Nanobody design against Spo0A

Spo0A is the master regulator of entry into sporulation. The sequence used here, possibly a single domain, came from an unclassified Clostridium.

Target: MKTAKKVEHLIRRLGANGSYIGFHFTVAAVTKSIKDRRLLLYITKGVYLEVALENNTTVKCVERDIRTVIEVIWKYGDRELLNLVAGRELKEKPNNREFIDMLARFVEEEEPESRDAAITEADIKEDIKEADIKEDP

Starting nanobody: QVQLVESGGGLVQAGGTLKLSCAASGSTDGIFLMAWYRQAPGKQRELVASIFDGKNTFYADSVKGRFTISKDNAENTLYLRMNSLKPEDTAVYYCKASKDSSGYTEIYWGQGTQVTVSS

In silico complex, binder last:
């Protein structure tokens, strides 16, 4: 099964579907992050920009619409499956970067890649805040 | 239409081992997630362990390292091997299955099996 189809099936099982505009953006964002994790490190200039260009929309719209999908999953979706995907019990709604990262890692593991390569929360904050400058000067 | 039947519960001394089984029958195609939940008297039902697609597993912190979830896909049977049992593990244990059905998730529960751990 193609990676994008695996991602689509997982997000649907989590509780979102194609009636949300952000569904397709979220599938694309996770799929691209599986193929190139650097796109997620530079989320605005990386994965959001690529998704926005492919869908003739803006980075701001991509960010917002993905956030809405995550809110739907958090409030009305399968929390048991979400925790399984995360590998831990989530105490609060994940942000876009965290959500995309954990889904990408989960789908990637179906291709026996090590979980030890996963970026920690501390590593993400340090690297991303310095490299992912939202305000393009 | 999925039927889930749990077995293997009983009385065991603290430190002991028990193996629960949950046989799934009926229209089992499309089951993607199975889980064990438990409910102690006066408490809410809580997740113990789950297994996605027969392989990816998750455990509650309270049982991690002591319990092992597994599934026999040929027999459509979910297992929970419980080691180093504590009185706090005393509860009714329920099997749950989540099934993909024409774009919707159907949830099925078993009847439960009692596990009692004496000190």

The target site comprised helical residues H9, L10, R13, E80, L81, N83, L84 and F106, with D78, G87, R88 and E109 in loops. Numbering is sequential along each chain, not by an antibody scheme. All structures and binding effects described here were computed, and none was measured. Each step edited the nanobody and was compared with the current lead, initially the starting design.

1. K55R and F58L both fell in CDR2. K55 had no steady target contact, while F58 lay against target N83, L84, G87, R88 and E89. Predicted affinity rose, and the variant became the current lead. L58 kept all those partners except E89, and R55 grazed target E110 and P112. Arginine may suit that acidic edge, but neither edit was tested alone.

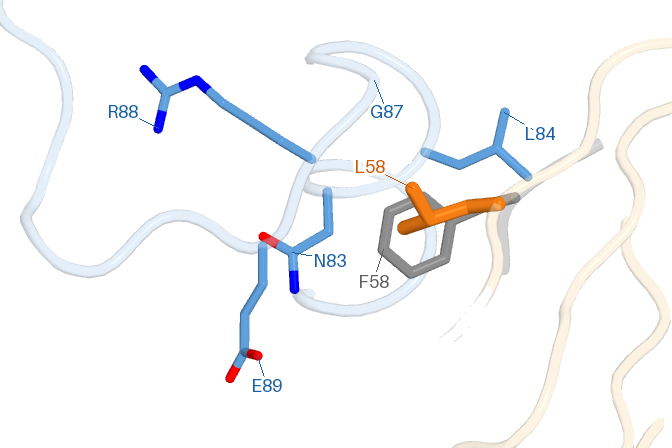
F58L beside target N83, L84, G87, R88 and E89, with the old side chain gray, the new one orange and target residues blue. Throughout, dashed lines are the polar contacts of just the one model drawn; the text follows the consensus of the predictions, so the two can differ.

2. L33W replaced a CDR1 leucine resting on target E80 and L81, and N56I a CDR2 asparagine against target F106. Predicted binding was sharply reduced, and no reliable pose emerged. Tryptophan may have been too bulky, though isoleucine could also have contributed.

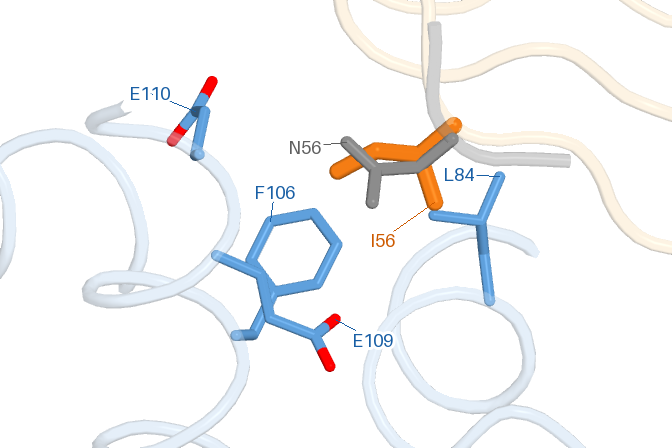
N56I, overlaid on the earlier pose, near target L84, F106, E109 and E110.

3. F32E in CDR1 and T105D in CDR3 put acids near target R13, which F32 had leaned on and T105 had only brushed. Predicted affinity fell steeply. Despite the apparent charge complementarity, the complex could not be modelled with confidence, leaving the cause open.

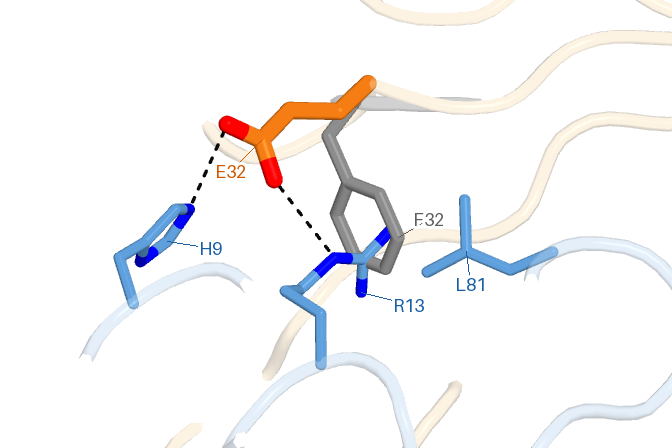
F32E with target H9, R13 and L81.

4. F52L and R55L put leucines in CDR2, where F52 covered target L81, L84, F106 and E110, and R55 skimmed E110 and P112. The pair was computed to be strongly unfavorable. The pose shifted, L52 kept only the three hydrophobic partners, and L55 made no steady contact. Losing the ring, the charge or both may have mattered.

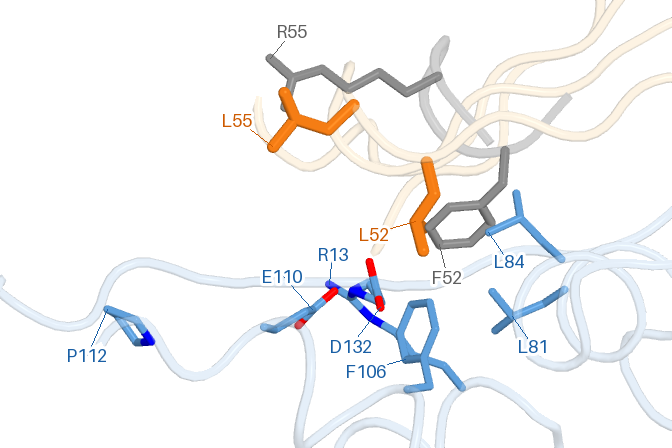
F52L and R55L with target L81, L84, F106, E110 and P112.

5. F52Y added a hydroxyl to that same ring over target L81, L84, F106 and E110. Predicted affinity was higher, and the edit joined the current lead. Y52 kept the hydrophobic patch, gave up E110, reached target L10 and R13, and hydrogen-bonded to R13, while nanobody L58 lost target R88. Tyrosine probably won by adding a polar anchor without sacrificing aromatic packing.

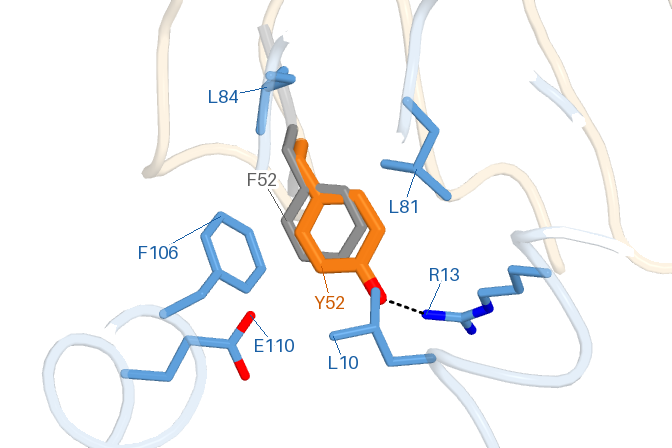
F52Y among target L10, R13, L81, L84 and F106.

6. L33V shortened the side chain on target E80 and L81, while Y52F removed the hydroxyl bonded to target R13. Predicted affinity dropped markedly. V33 touched L84 instead, and F52 traded L10 and R13 for E110, although nanobody L58 regained R88. Reversing the previous gain likely explained some of the loss, so valine's share was uncertain.

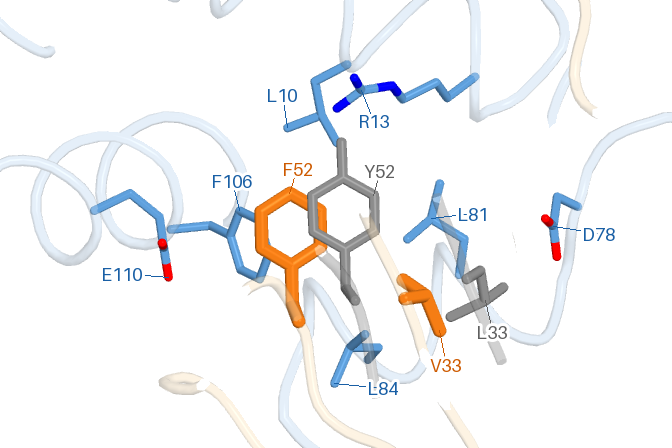
Y52F and L33V with target L10, R13, L81, L84 and F106.

7. L33G removed the side chain lying on target E80 and L81, and S98W enlarged a CDR3 serine that just reached target D78. The combination was predicted to impair binding severely and gave no trustworthy pose. A cavity at 33 or crowding at 98 could have been responsible.

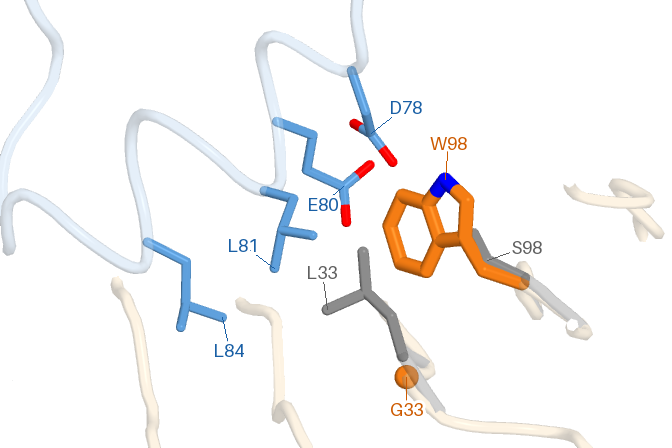
S98W and L33G, overlaid on the earlier pose, near target D78, E80 and L81.

8. N56W placed a large ring where asparagine had met target F106. Predicted binding was essentially unchanged, and the edit was not kept. W56 spread across F106, E109 and E110. The position evidently had room, but an uncharged ring perhaps gained little from two glutamates.

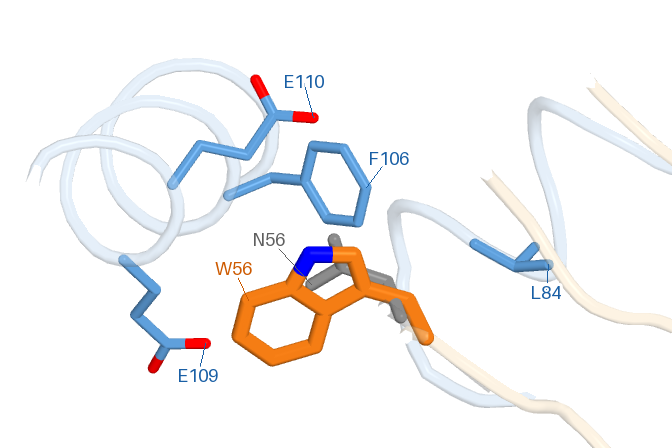
N56W beside target F106, E109 and E110.

9. Y52Q replaced the tyrosine linking target R13 to the hydrophobic patch. R55H replaced an arginine that by now rested on target E110 and hydrogen-bonded to the backbone of E109 and E110. Predicted affinity was far lower, with no dependable pose. Glutamine lacks the ring and histidine lacks arginine's reach, so either might have been costly.

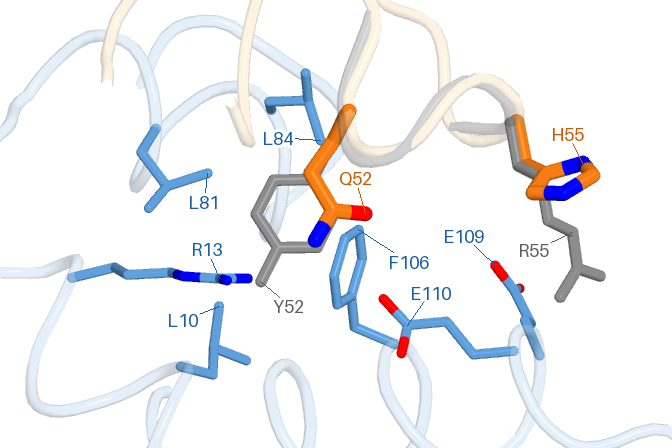
Y52Q and R55H, overlaid on the earlier pose, with target R13, F106, E109 and E110.

10. F32E was combined with N56Y, altering the residues against target R13 and F106, respectively. These edits were computed to be highly unfavorable, and the binding mode was unresolved. Since position 56 had accepted tryptophan, F32E seemed the likelier cause, though it was not isolated.

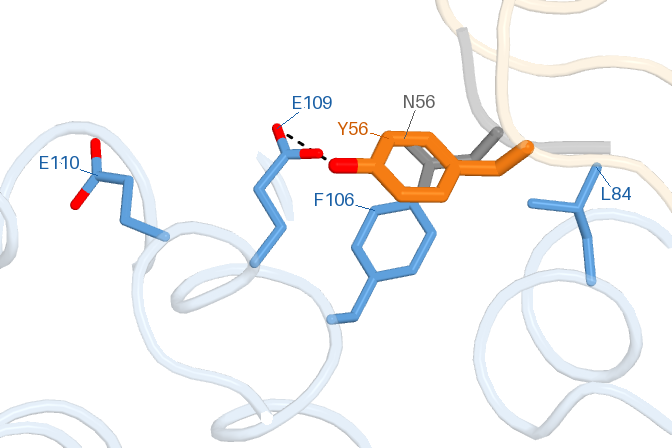
N56Y near target L84, F106, E109 and E110.

11. Y52I exchanged the ring contacting target L10, R13, L81, L84 and F106 for a branched chain, while S98P altered the serine grazing target D78. Predicted affinity fell a long way, and no convincing pose remained. Isoleucine could not supply the hydrogen bond to R13, and proline may have distorted CDR3.

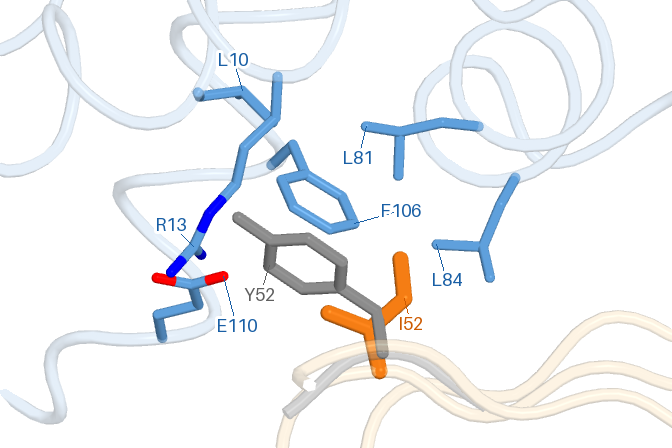
Y52I, overlaid on the earlier pose, among target L10, R13, L81, L84 and F106.

12. S50R lengthened a CDR2 serine against target E80, and R55F replaced the arginine bonded to the backbone of target E109 and E110. Predicted binding was greatly reduced, without a reliable pose. Nanobody Y37, L47 and K96 already surrounded E80, possibly leaving no room for arginine, and phenylalanine could not reproduce R55's hydrogen bonds.

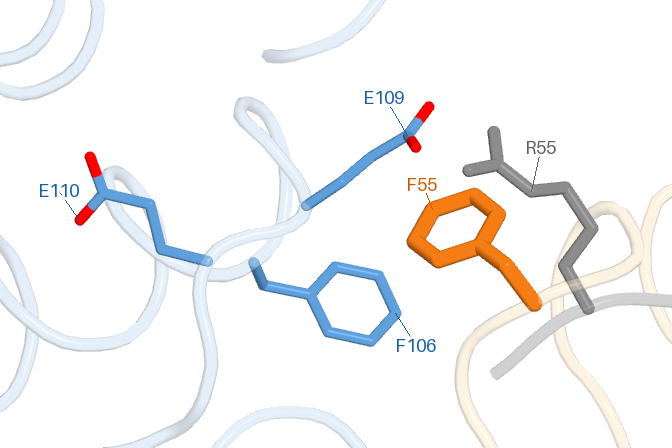
R55F beside target F106, E109 and E110.

13. S50K put lysine at the contact with target E80, while D100G removed CDR3's salt bridge to target R13. The pair was predicted to impair binding badly, and the nanobody could not be placed with confidence. Crowding near E80 and the missing bridge were both plausible causes.

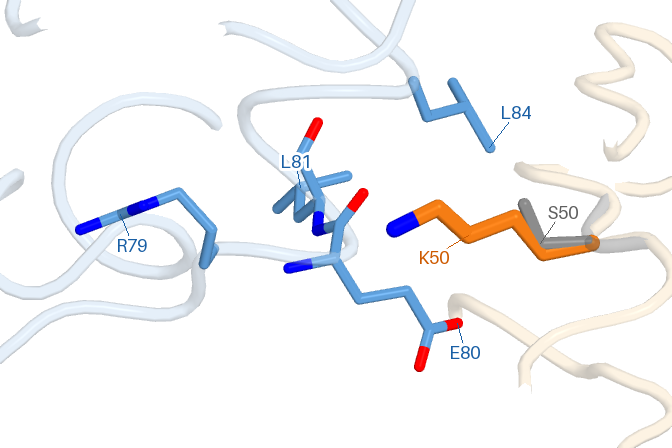
S50K, overlaid on the earlier pose, near target R79, E80, L81 and L84.

14. I51W enlarged a CDR2 residue that made only glancing contact with target L84. Predicted affinity was much lower. W51 still hardly reached L84, while nanobody S50 gained a hydrogen bond to target E80 and nanobody L33 lost target L81. These small shifts explained little, though tryptophan may have disturbed the nanobody's own packing.

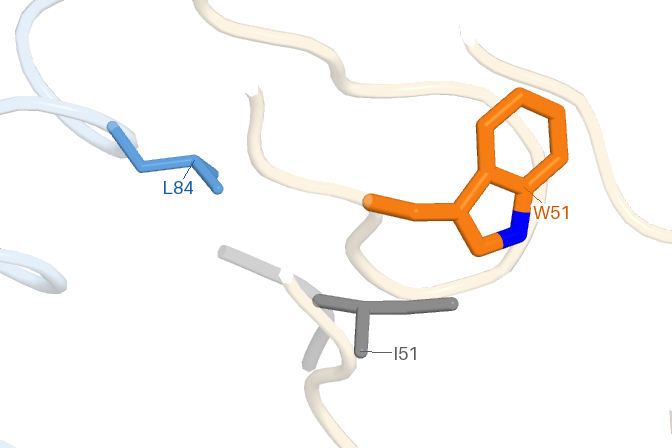
I51W near target L84.

15. N56R changed the asparagine on target F106, and S98T added a methyl to the serine skirting target D78. Predicted binding was improved, and both edits entered the current lead. R56 lay against F106 and E109, hydrogen-bonded to the F106 backbone and formed a salt bridge with E109. T98 stayed peripheral, while nanobody L58 recovered target R88 and nanobody D100 gained a hydrogen bond to target H9. The contacts pointed to arginine's charge, but the edits were not separated.

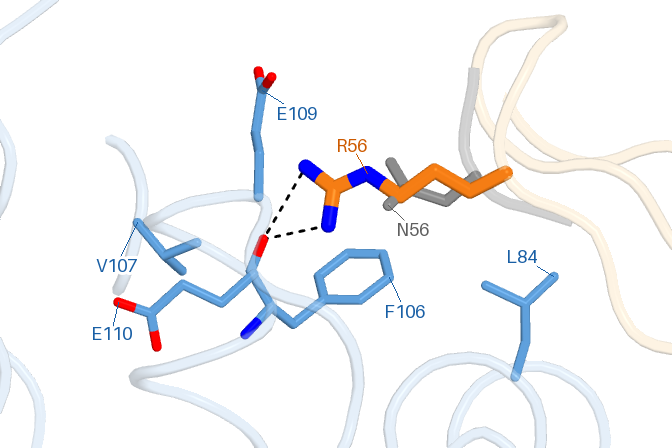
N56R with target F106, V107, E109 and E110.

16. S50V altered the serine on target E80, and Y52H the tyrosine bonded to target R13 and covering L81, L84 and F106. Predicted affinity fell sharply. V50 touched E80 and L84, but nanobody L47 lost E80. H52 hydrogen-bonded to E110 and let go of R13 and L81, suggesting that the smaller ring could not span the patch, although valine may have contributed.

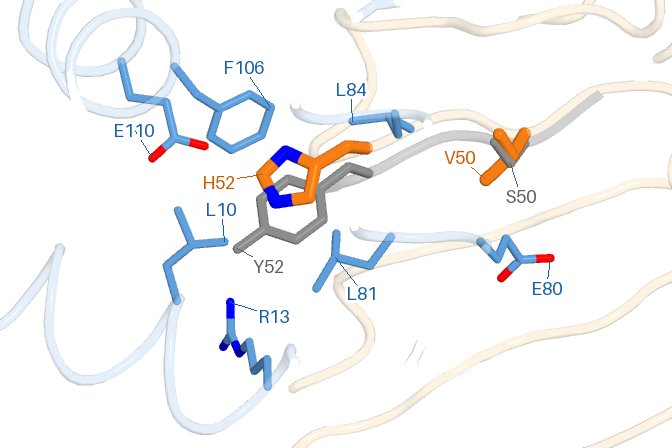
Y52H and S50V with target R13, E80, L81, L84, F106 and E110.

17. T105D, on its own, replaced the threonine brushing target R13. It was computed to be very unfavorable. D105 sat close to target D78, and nanobody D100 lost its hydrogen bond to target H9. Repulsion between aspartates was the likely cause, and may also have operated in step 3.

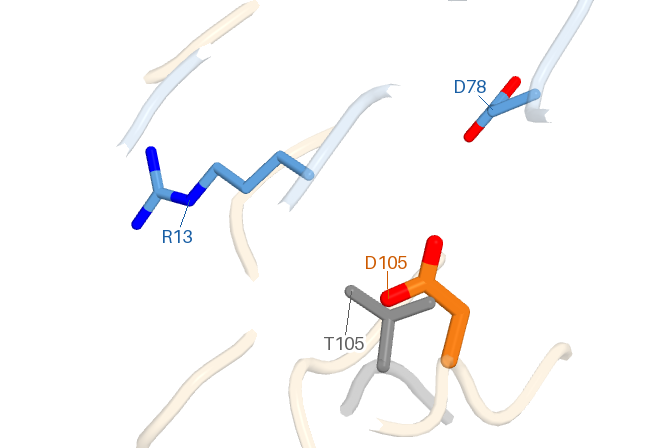
T105D with target R13 and D78.

18. F32E replaced the ring on target R13, and R55Y an arginine now salt-bridged to target E109. Predicted affinity was substantially lower. E32 formed a salt bridge with R13 and a hydrogen bond with H9, and nanobody D100 packed against R13, but Y55 scarcely reached E109. Nanobody Y52 and D100 lost their hydrogen bonds to R13 and H9, respectively, and L47 lost E80. The new interactions apparently came at the expense of established ones.

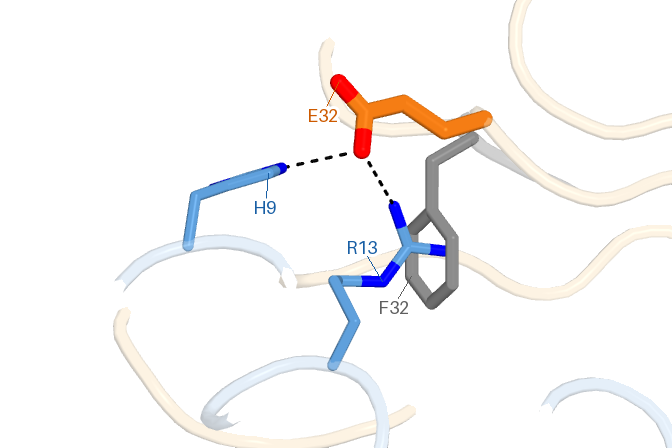
F32E near target H9 and R13, with the old binder overlaid on the new pose.

The best design came from step 15 and carried F52Y, K55R, N56R, F58L and S98T. Its interface was modelled confidently, and its predicted affinity was far higher than at the start.

Final nanobody: QVQLVESGGGLVQAGGTLKLSCAASGSTDGIFLMAWYRQAPGKQRELVASIYDGRRTLYADSVKGRFTISKDNAENTLYLRMNSLKPEDTAVYYCKATKDSSGYTEIYWGQGTQVTVSS

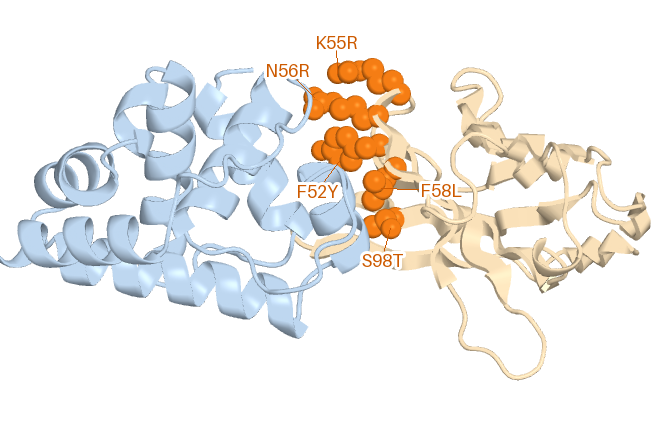
The final complex, with the target pale blue, the nanobody pale orange and side chains differing from the start as orange spheres.

The predictions favored tyrosine at nanobody position 52, covering target L81, L84 and F106 while hydrogen-bonding to R13. They also favored arginines at 55 and 56 facing target E109, and accommodated leucine at 58 over target N83 to R88, although those edits arrived in pairs. Target E80 was held by nanobody L33, Y37, L47, a small S50 and a salt bridge from K96, while F32 and an acidic D100 flanked target R13.

The clearest things to avoid were an acid at nanobody position 105, near target D78, and tryptophan at 51. Every variant replacing F32, L33, S50, Y52, R55 or D100 also had much weaker predicted binding, though always with a second edit present. Extra contacts alone did not suffice: the predictions favored preserving the hydrophobic center and matching charges at its rim without displacing existing bonds.